The target is the transcriptional regulator MraZ from Betaproteobacteria.

Target sequence: MIGGVSILSLDSKGRLAIPAKHRETLLSAFGHKLVVTLESQDHLLLYPEPNWRPVEARLLALPTGNPTLKRYQRLVLGHAETLEMDSAGRVLLPARLRELTALDKDVALVGMGNRFELWNAEEWDSQTADALAIDQADLAQHLGDFTL

Starting binder sequence: DLLEEQLAQNFYEYIYYYYKYTGKPLPIEEALDYPFPLEAFNKLYGTNFKTKEEAYDFVIKDVKSR

Modelled complex:
Amino acid sequence: MIGGVSILSLDSKGRLAIPAKHRETLLSAFGHKLVVTLESQDHLLLYPEPNWRPVEARLLALPTGNPTLKRYQRLVLGHAETLEMDSAGRVLLPARLRELTALDKDVALVGMGNRFELWNAEEWDSQTADALAIDQADLAQHLGDFTL
Amino acid sequence: DLLEEQLAQNFYEYIYYYYKYTGKPLPIEEALDYPFPLEAFNKLYGTNFKTKEEAYDFVIKDVKSR
Repeated sequence: MIGGVSILSLDSKGRLAIPAKHRETLLSAFGHKLVVTLESQDHLLLYPEPNWRPVEARLLALPTGNPTLKRYQRLVLGHAETLEMDSAGRVLLPARLRELTALDKDVALVGMGNRFELWNAEEWDSQTADALAIDQADLAQHLGDFTL
Repeated sequence: DLLEEQLAQNFYEYIYYYYKYTGKPLPIEEALDYPFPLEAFNKLYGTNFKTKEEAYDFVIKDVKSR
């Protein structure tokens, strides 16, 4: 499972250096290809390419007659790009995707099990603050019997 | 371990949704190129296949029966 948070800086060309803790796992299990896209303005999604393939197939299998789902497909599938890690473990983030999500300098790379999320670091701090402020009784109602 | 189970499950899901979207089996060349460990597949699905082709045939048969 892909997990943890890393605060990183993009270089002047918009390259992200994948942290060593992830790079070994990615290369050994998934290869050197990643797929980047977005589902909102808040962050990019970054998948190991093998993890993207079933996700892409699921998206394509959504009902074609639903205009809301078609707009979602267009957003996620239409912006998807395959990236290759170079010998230094870097990937070049597409400029349009960086613009759409305000990725400039400091970014948060967030492991989410089968993929990463990539956030503007300042926005990530805001998300963390909001999560820490969640009403605990309300959260417990949604979690049911789940515990850490 | 968990990554290997993830890849084995992803192999099944890729074939399942490809079939659902296209009405056709995932081409075997693409399936064999998918980087899943056969041993993890066998553990996850309770099978004892000796080749990736056998695992592919199993998944194709299973998804067609749904």

All structures and outcomes here are computed predictions, and no binding has been measured.

What happens with glutamine in place of Asp33, in the binder's second helix? The design ranks worse than the starting sequence, which stays as the working design, the one each new mutation is made on. Asp33 only grazes the target's Arg53, and the glutamine version has no reliable predicted placement on the target. Glutamine removes a negative charge near a positive one, so even this light contact may supply a useful attraction.

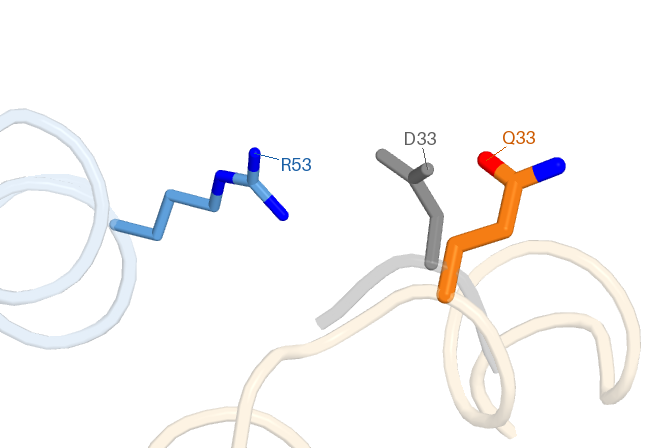
Glutamine in place of Asp33 near the target's Arg53, with the old side chain in gray, the new one in orange and the target residue in blue. Dashes in these pictures mark polar contacts in a single prediction; the text counts only contacts that most of the models share.

How does the binder fare with phenylalanine in place of Leu7, in its first helix? It ranks worse. Leu7 rests against the target's Phe30, whereas the mutant cannot be positioned with confidence. Both side chains are hydrophobic, so the likely difficulty is shape: a broad, rigid ring may not fit where leucine does.

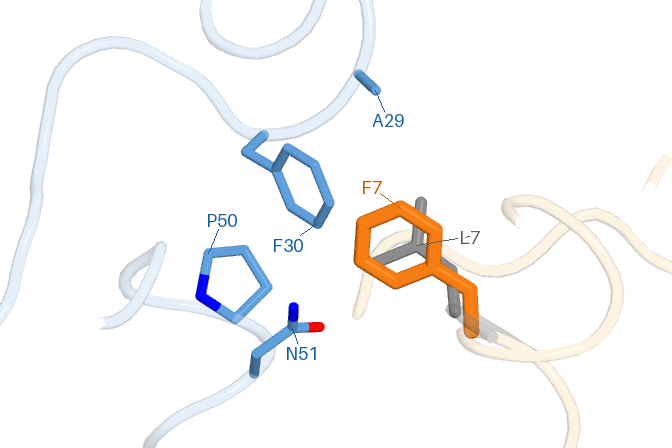
Phenylalanine in place of Leu7, with the target's Ala29, Phe30, Pro50 and Asn51.

What about glycine in place of Pro35, in a loop of the binder? This also ranks worse than the working design. Pro35 lies against the target's Pro50, and with glycine the arrangement of the complex becomes uncertain. Proline restricts the backbone and offers a small nonpolar surface. Glycine does neither, so the mutation may both loosen the loop and remove a contact.

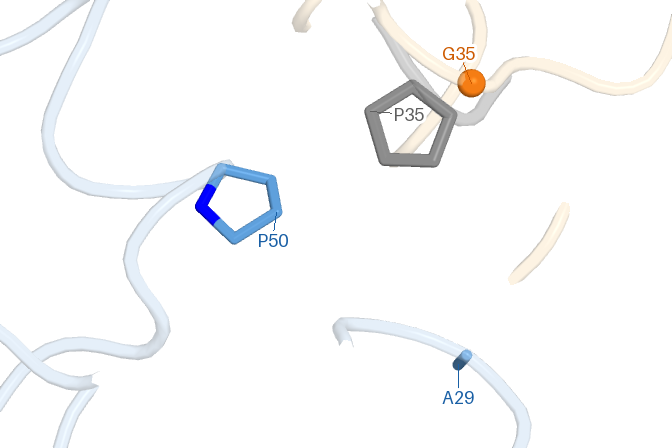
Glycine in place of Pro35, with the target's Ala29 and Pro50.

Back in the first helix, what does tyrosine in place of Leu7 do? The result ranks worse, and leucine stays. Its contact with the target's Phe30 gives way to a complex too uncertain to interpret. Tyrosine is phenylalanine with an added hydroxyl, and the two results together suggest that this spot suits an aliphatic side chain better than an aromatic ring.

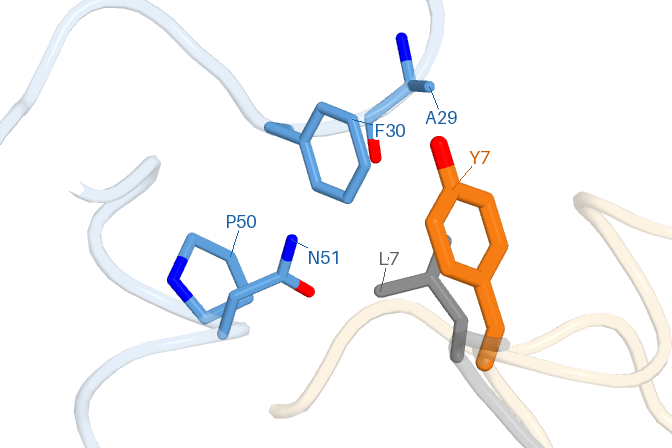
Tyrosine in place of Leu7, shown with Ala29, Phe30, Pro50 and Asn51 of the target.

Farther along that helix, what comes of histidine in place of Tyr14? The design ranks far worse. Tyr14 lies across the target's Arg53 and Pro54, while the histidine version finds no dependable position. A tyrosine ring can cover both a proline and the hydrocarbon stretch of an arginine, and the smaller, more polar histidine probably does this poorly.

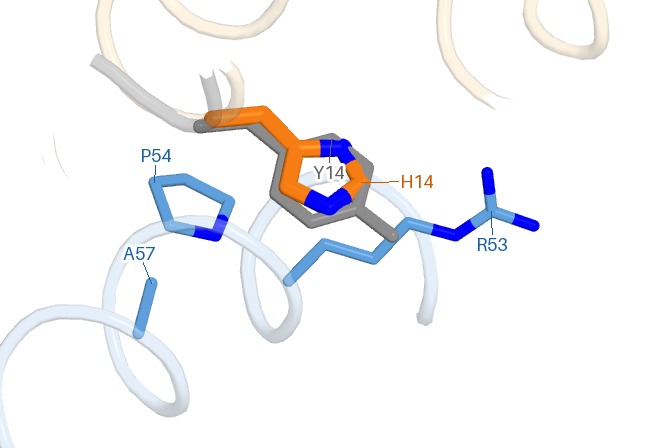
Histidine in place of Tyr14, with the target's Arg53, Pro54 and Ala57.

What if the first helix takes two mutations, asparagine in place of Gln6 and arginine in place of Tyr17? Together they rank far worse. Gln6 hydrogen-bonds to the target's Asn51 and the backbone of Gly113 and leans on Asn114, while Tyr17 covers the target's Ala57 and Arg58. The double mutant yields no trustworthy complex. Asparagine may be too short for those bonds, and arginine may be repelled by Arg58, but the effects cannot be separated.

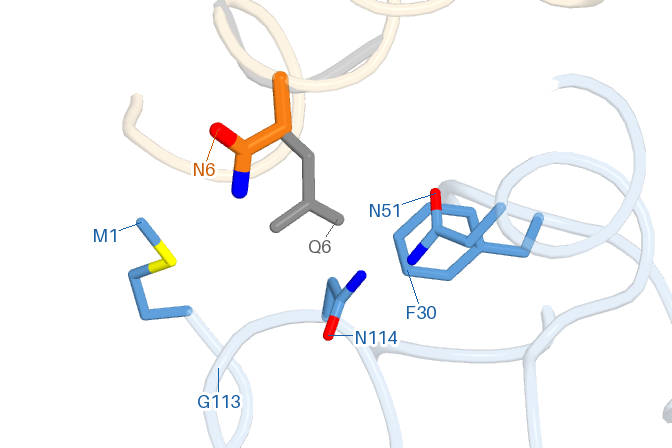
Asparagine in place of Gln6, overlaid on the earlier design's pose, with the target's Asn51, Gly113 and Asn114.

How does the loop respond to phenylalanine in place of Pro35? This design ranks far worse. Where proline sits against the target's Pro50, phenylalanine leaves the binder without a convincing placement. Since both removing and enlarging the side chain hurt, proline's compact ring and constrained backbone seem to matter more than nonpolar surface alone.

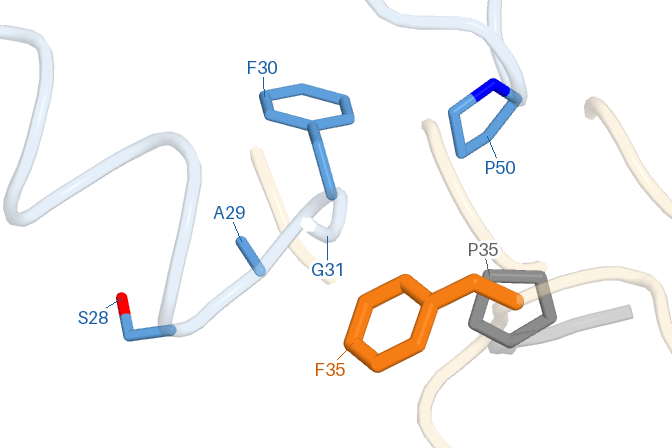
Phenylalanine in place of Pro35, with the target's Ser28, Ala29, Phe30, Gly31 and Pro50.

Next door in the loop, what is the effect of methionine in place of Tyr34? It ranks worse. Tyr34 hydrogen-bonds to the backbone of the target's Pro50 and presses against both Pro50 and Arg53. The mutant's contacts are too uncertain to read, but methionine has neither a hydroxyl nor a flat ring, and either loss could contribute.

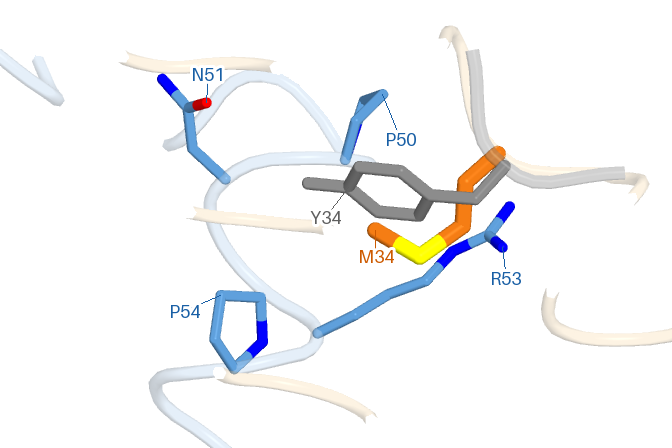
Methionine in place of Tyr34, with the target's Pro50, Asn51, Arg53 and Pro54.

Where does glycine in place of Glu13, in the first helix, leave the design? It ranks worse, so the starting sequence is still the working design. Glu13 merely brushes the target's Pro54 and Arg58, and the glycine version has no well-defined position. Such faint contacts explain little, though losing a negative charge near an arginine may play a part.

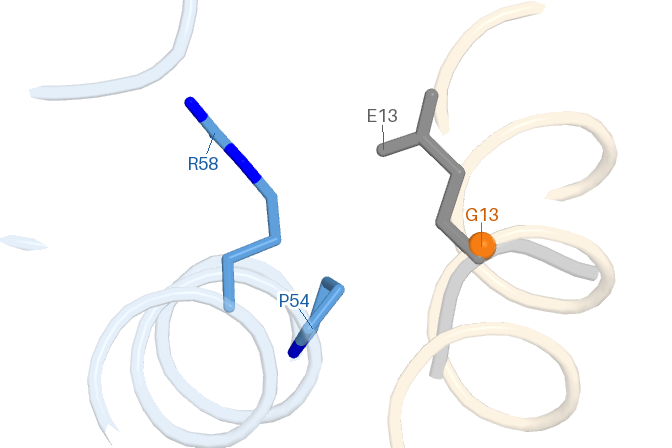
Glycine in place of Glu13, with the target's Pro54 and Arg58.

What follows from valine in place of Lys20, later in the same helix? The design ranks better and becomes the working design. Valine sits against the target's Ala61, just as lysine does, while elsewhere the binder's Leu2 loses its contact with the target's Met1. These contacts do not account for the gain. One possibility is that it helps to remove a long, positive side chain from a helix facing the target's Arg53 and Arg58.

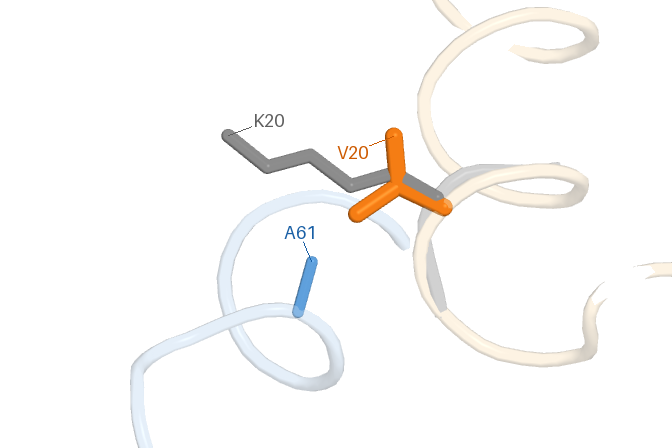
Valine in place of Lys20, beside the target's Ala61.

With Val20 now present, how does glycine in place of Pro35 turn out? It ranks far worse than the new working design. Again proline's contact with the target's Pro50 gives way to an unreliable complex. The gain in the helix apparently cannot make up for what proline supplies in the loop.

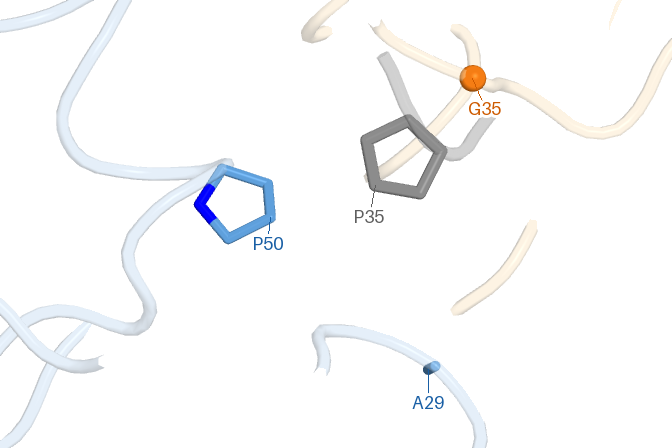
Glycine in place of Pro35 in the Val20 design, with the target's Ala29 and Pro50.

And what of tyrosine in place of Leu7 on this same background? That too ranks far worse. Leu7 still meets the target's Phe30 in the working design, and the tyrosine version still cannot be placed with any certainty. Seeing this on two backgrounds strengthens the inference that an aromatic ring fits poorly here.

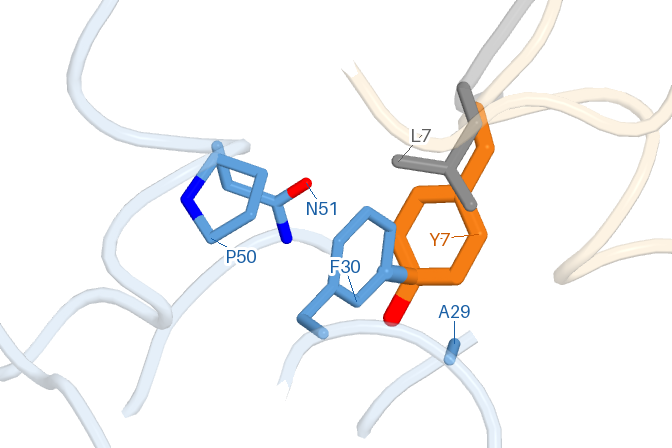
Tyrosine in place of Leu7 in the Val20 design, with the target's Ala29, Phe30, Pro50 and Asn51.

What do valine in place of Leu3 and tryptophan in place of Tyr21 do together, toward opposite ends of the first helix? The pair ranks far better, and both join Val20 in the working design. Leu3 touches the target's Met1 and Phe30, and the smaller valine keeps only Phe30. Trp21 covers the target's Leu60 and Ala61, as tyrosine does. The binder's Gln6 also recovers the hydrogen bond to the target's Gly113 backbone seen in the starting complex.

Tryptophan's larger ring may cover its nonpolar patch more fully, or valine may let the other end of the helix settle more comfortably. Neither mutation is tried alone, so the credit belongs to the pair.

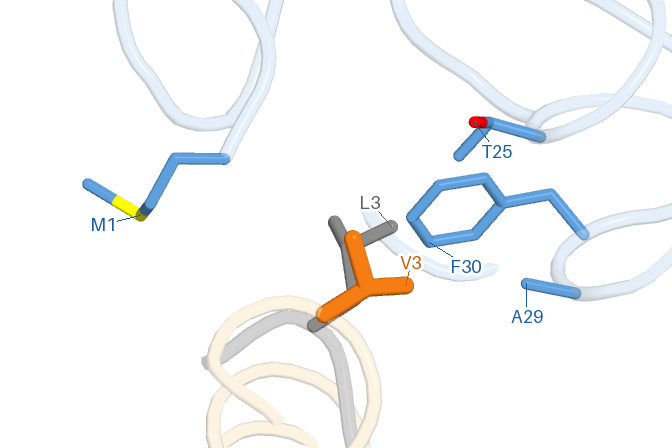
Valine in place of Leu3, with the target's Met1, Thr25, Ala29 and Phe30.

Near the start of the helix, how does threonine in place of Leu2 compare? It ranks about the same, and the working design keeps leucine. At this stage Leu2 again rests on the target's Met1, which the smaller, more polar threonine hardly reaches. That contact therefore seems to contribute little.

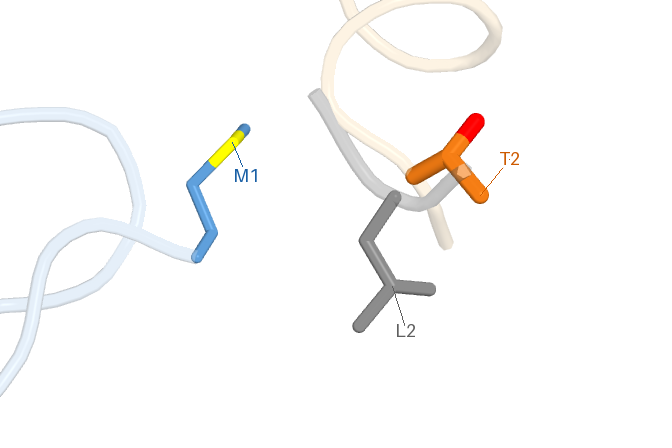
Threonine in place of Leu2, beside the target's Met1.

What results from leucine in place of Tyr17, in the first helix? The design ranks far worse. Leucine keeps tyrosine's contacts with the target's Ala57 and Arg58 and adds Pro54, and the binder's Tyr14 now reaches Ala57 as well. However, the binder's Gln6 loses its hydrogen bond to the target's Gly113 backbone. The tyrosine ring may hold the whole helix in a position that allows this distant bond, and touching more residues need not mean a better fit.

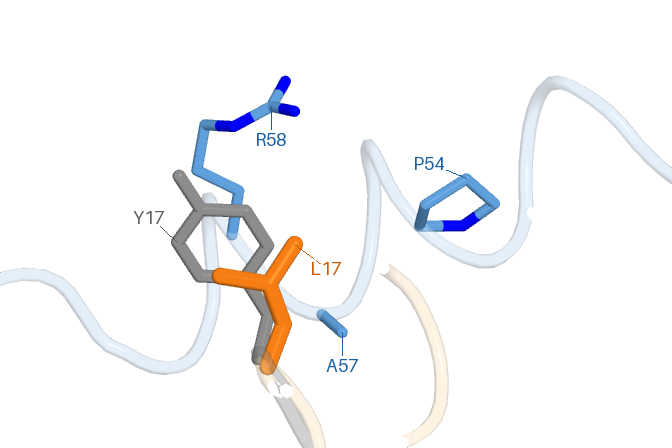
Leucine in place of Tyr17, with the target's Pro54, Ala57 and Arg58.

In the middle of that helix, what happens with glycine in place of Asn10? This ranks better and is carried into the working design. Asn10 hydrogen-bonds to the target's Asn51 and lies against Pro54, whereas glycine only skims Pro54. The lost contacts do not explain the gain, and glycine usually destabilizes a helix. Perhaps dropping the side chain relieves crowding, or avoids the cost of partly burying a polar amide.

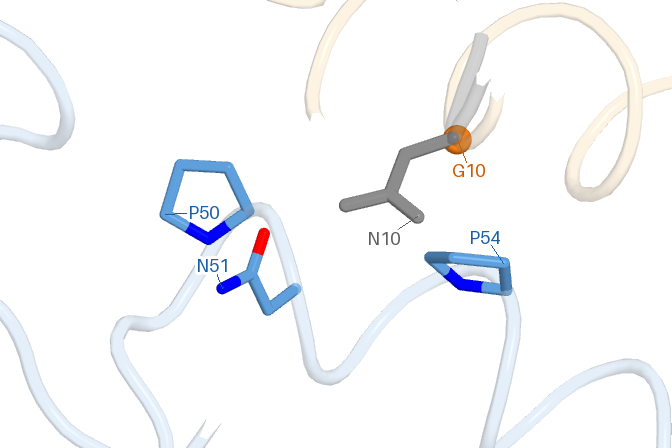
Glycine in place of Asn10, with the target's Pro50, Asn51 and Pro54.

One turn along, how does methionine in place of Glu13 fare? It ranks worse, so glutamate stays. Both side chains make only glancing contact with the target's Pro54, which leaves the difference unexplained. Methionine and glycine differ greatly in size and helix preference but both remove the negative charge, which hints that the charge is useful.

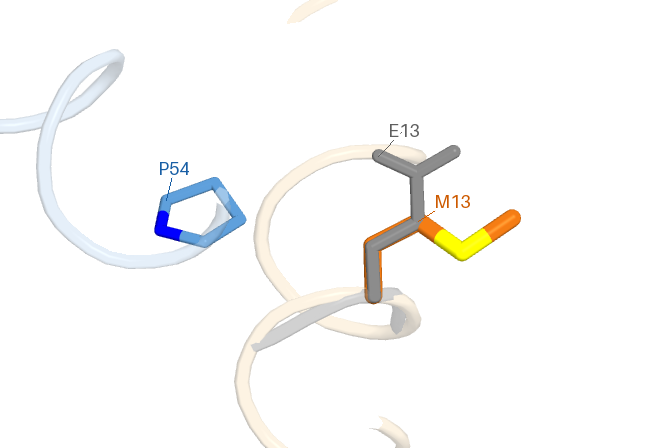
Methionine in place of Glu13, beside the target's Pro54.

What does glutamate in place of Val20 bring to the first helix? The design ranks about level with the working design, which keeps valine. Valine sits against the target's Ala61, while glutamate scarcely meets it. Close contact here thus seems dispensable, and the earlier gain may owe more to removing lysine than to adding valine.

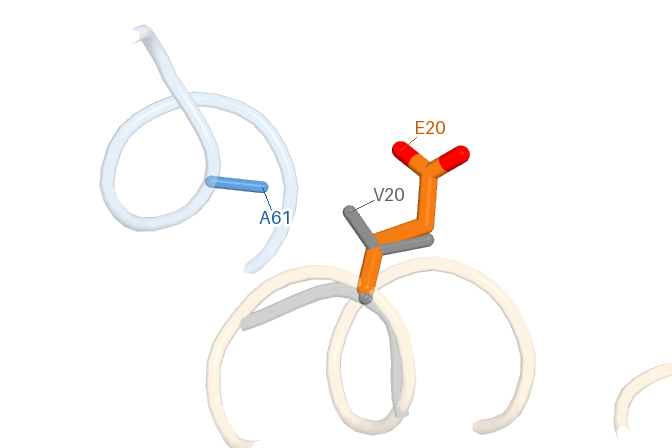
Glutamate in place of Val20, beside the target's Ala61.

The best design overall carries valine in place of Leu3, glycine in place of Asn10, valine in place of Lys20 and tryptophan in place of Tyr21. It ranks far better than the starting sequence, and its interface is predicted with confidence.

Final binder sequence: DLVEEQLAQGFYEYIYYYYVWTGKPLPIEEALDYPFPLEAFNKLYGTNFKTKEEAYDFVIKDVKSR

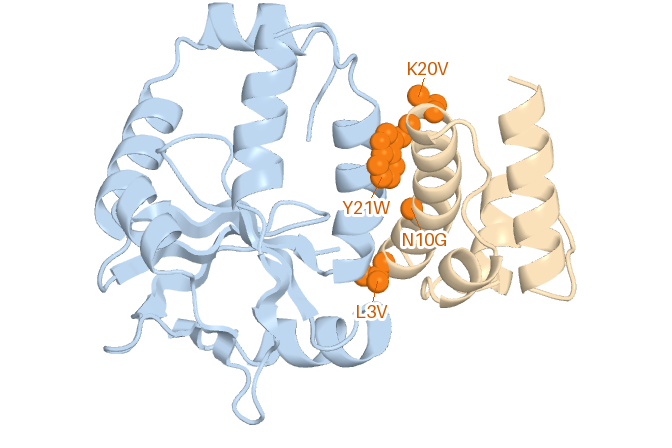
The whole final complex, with the target in pale blue, the binder in pale orange and the side chains that differ from the start as orange spheres.

Against MraZ, the predictions favor a binder that presents one helix face and a loop. On the helix, they favor aliphatic side chains at the target's Phe30, supplied by Val3 and Leu7, and a glutamine at position 6 that hydrogen-bonds to the target's Asn51 and Gly113 backbone. An aromatic row follows, with Tyr14 on the target's Arg53 and Pro54, Tyr17 on its Ala57 and Arg58, and Trp21 on its Leu60 and Ala61. The support for Val3, Gln6 and Trp21 comes from modelled contacts and paired mutations only. In the loop, Tyr34 and Pro35 are preferred against the target's Pro50, and nearby Asp33 forms a salt bridge with the target's Arg53 in the final model.

Elsewhere on the binder, the predictions favor glycine over asparagine at position 10, glutamate at 13, and valine or glutamate rather than lysine at 20, while position 2 accepts leucine or threonine. They argue against aromatic rings at position 7, histidine at 14, leucine at 17, methionine at 34, glycine or phenylalanine at 35, and the neutral replacements tried for Glu13 and Asp33.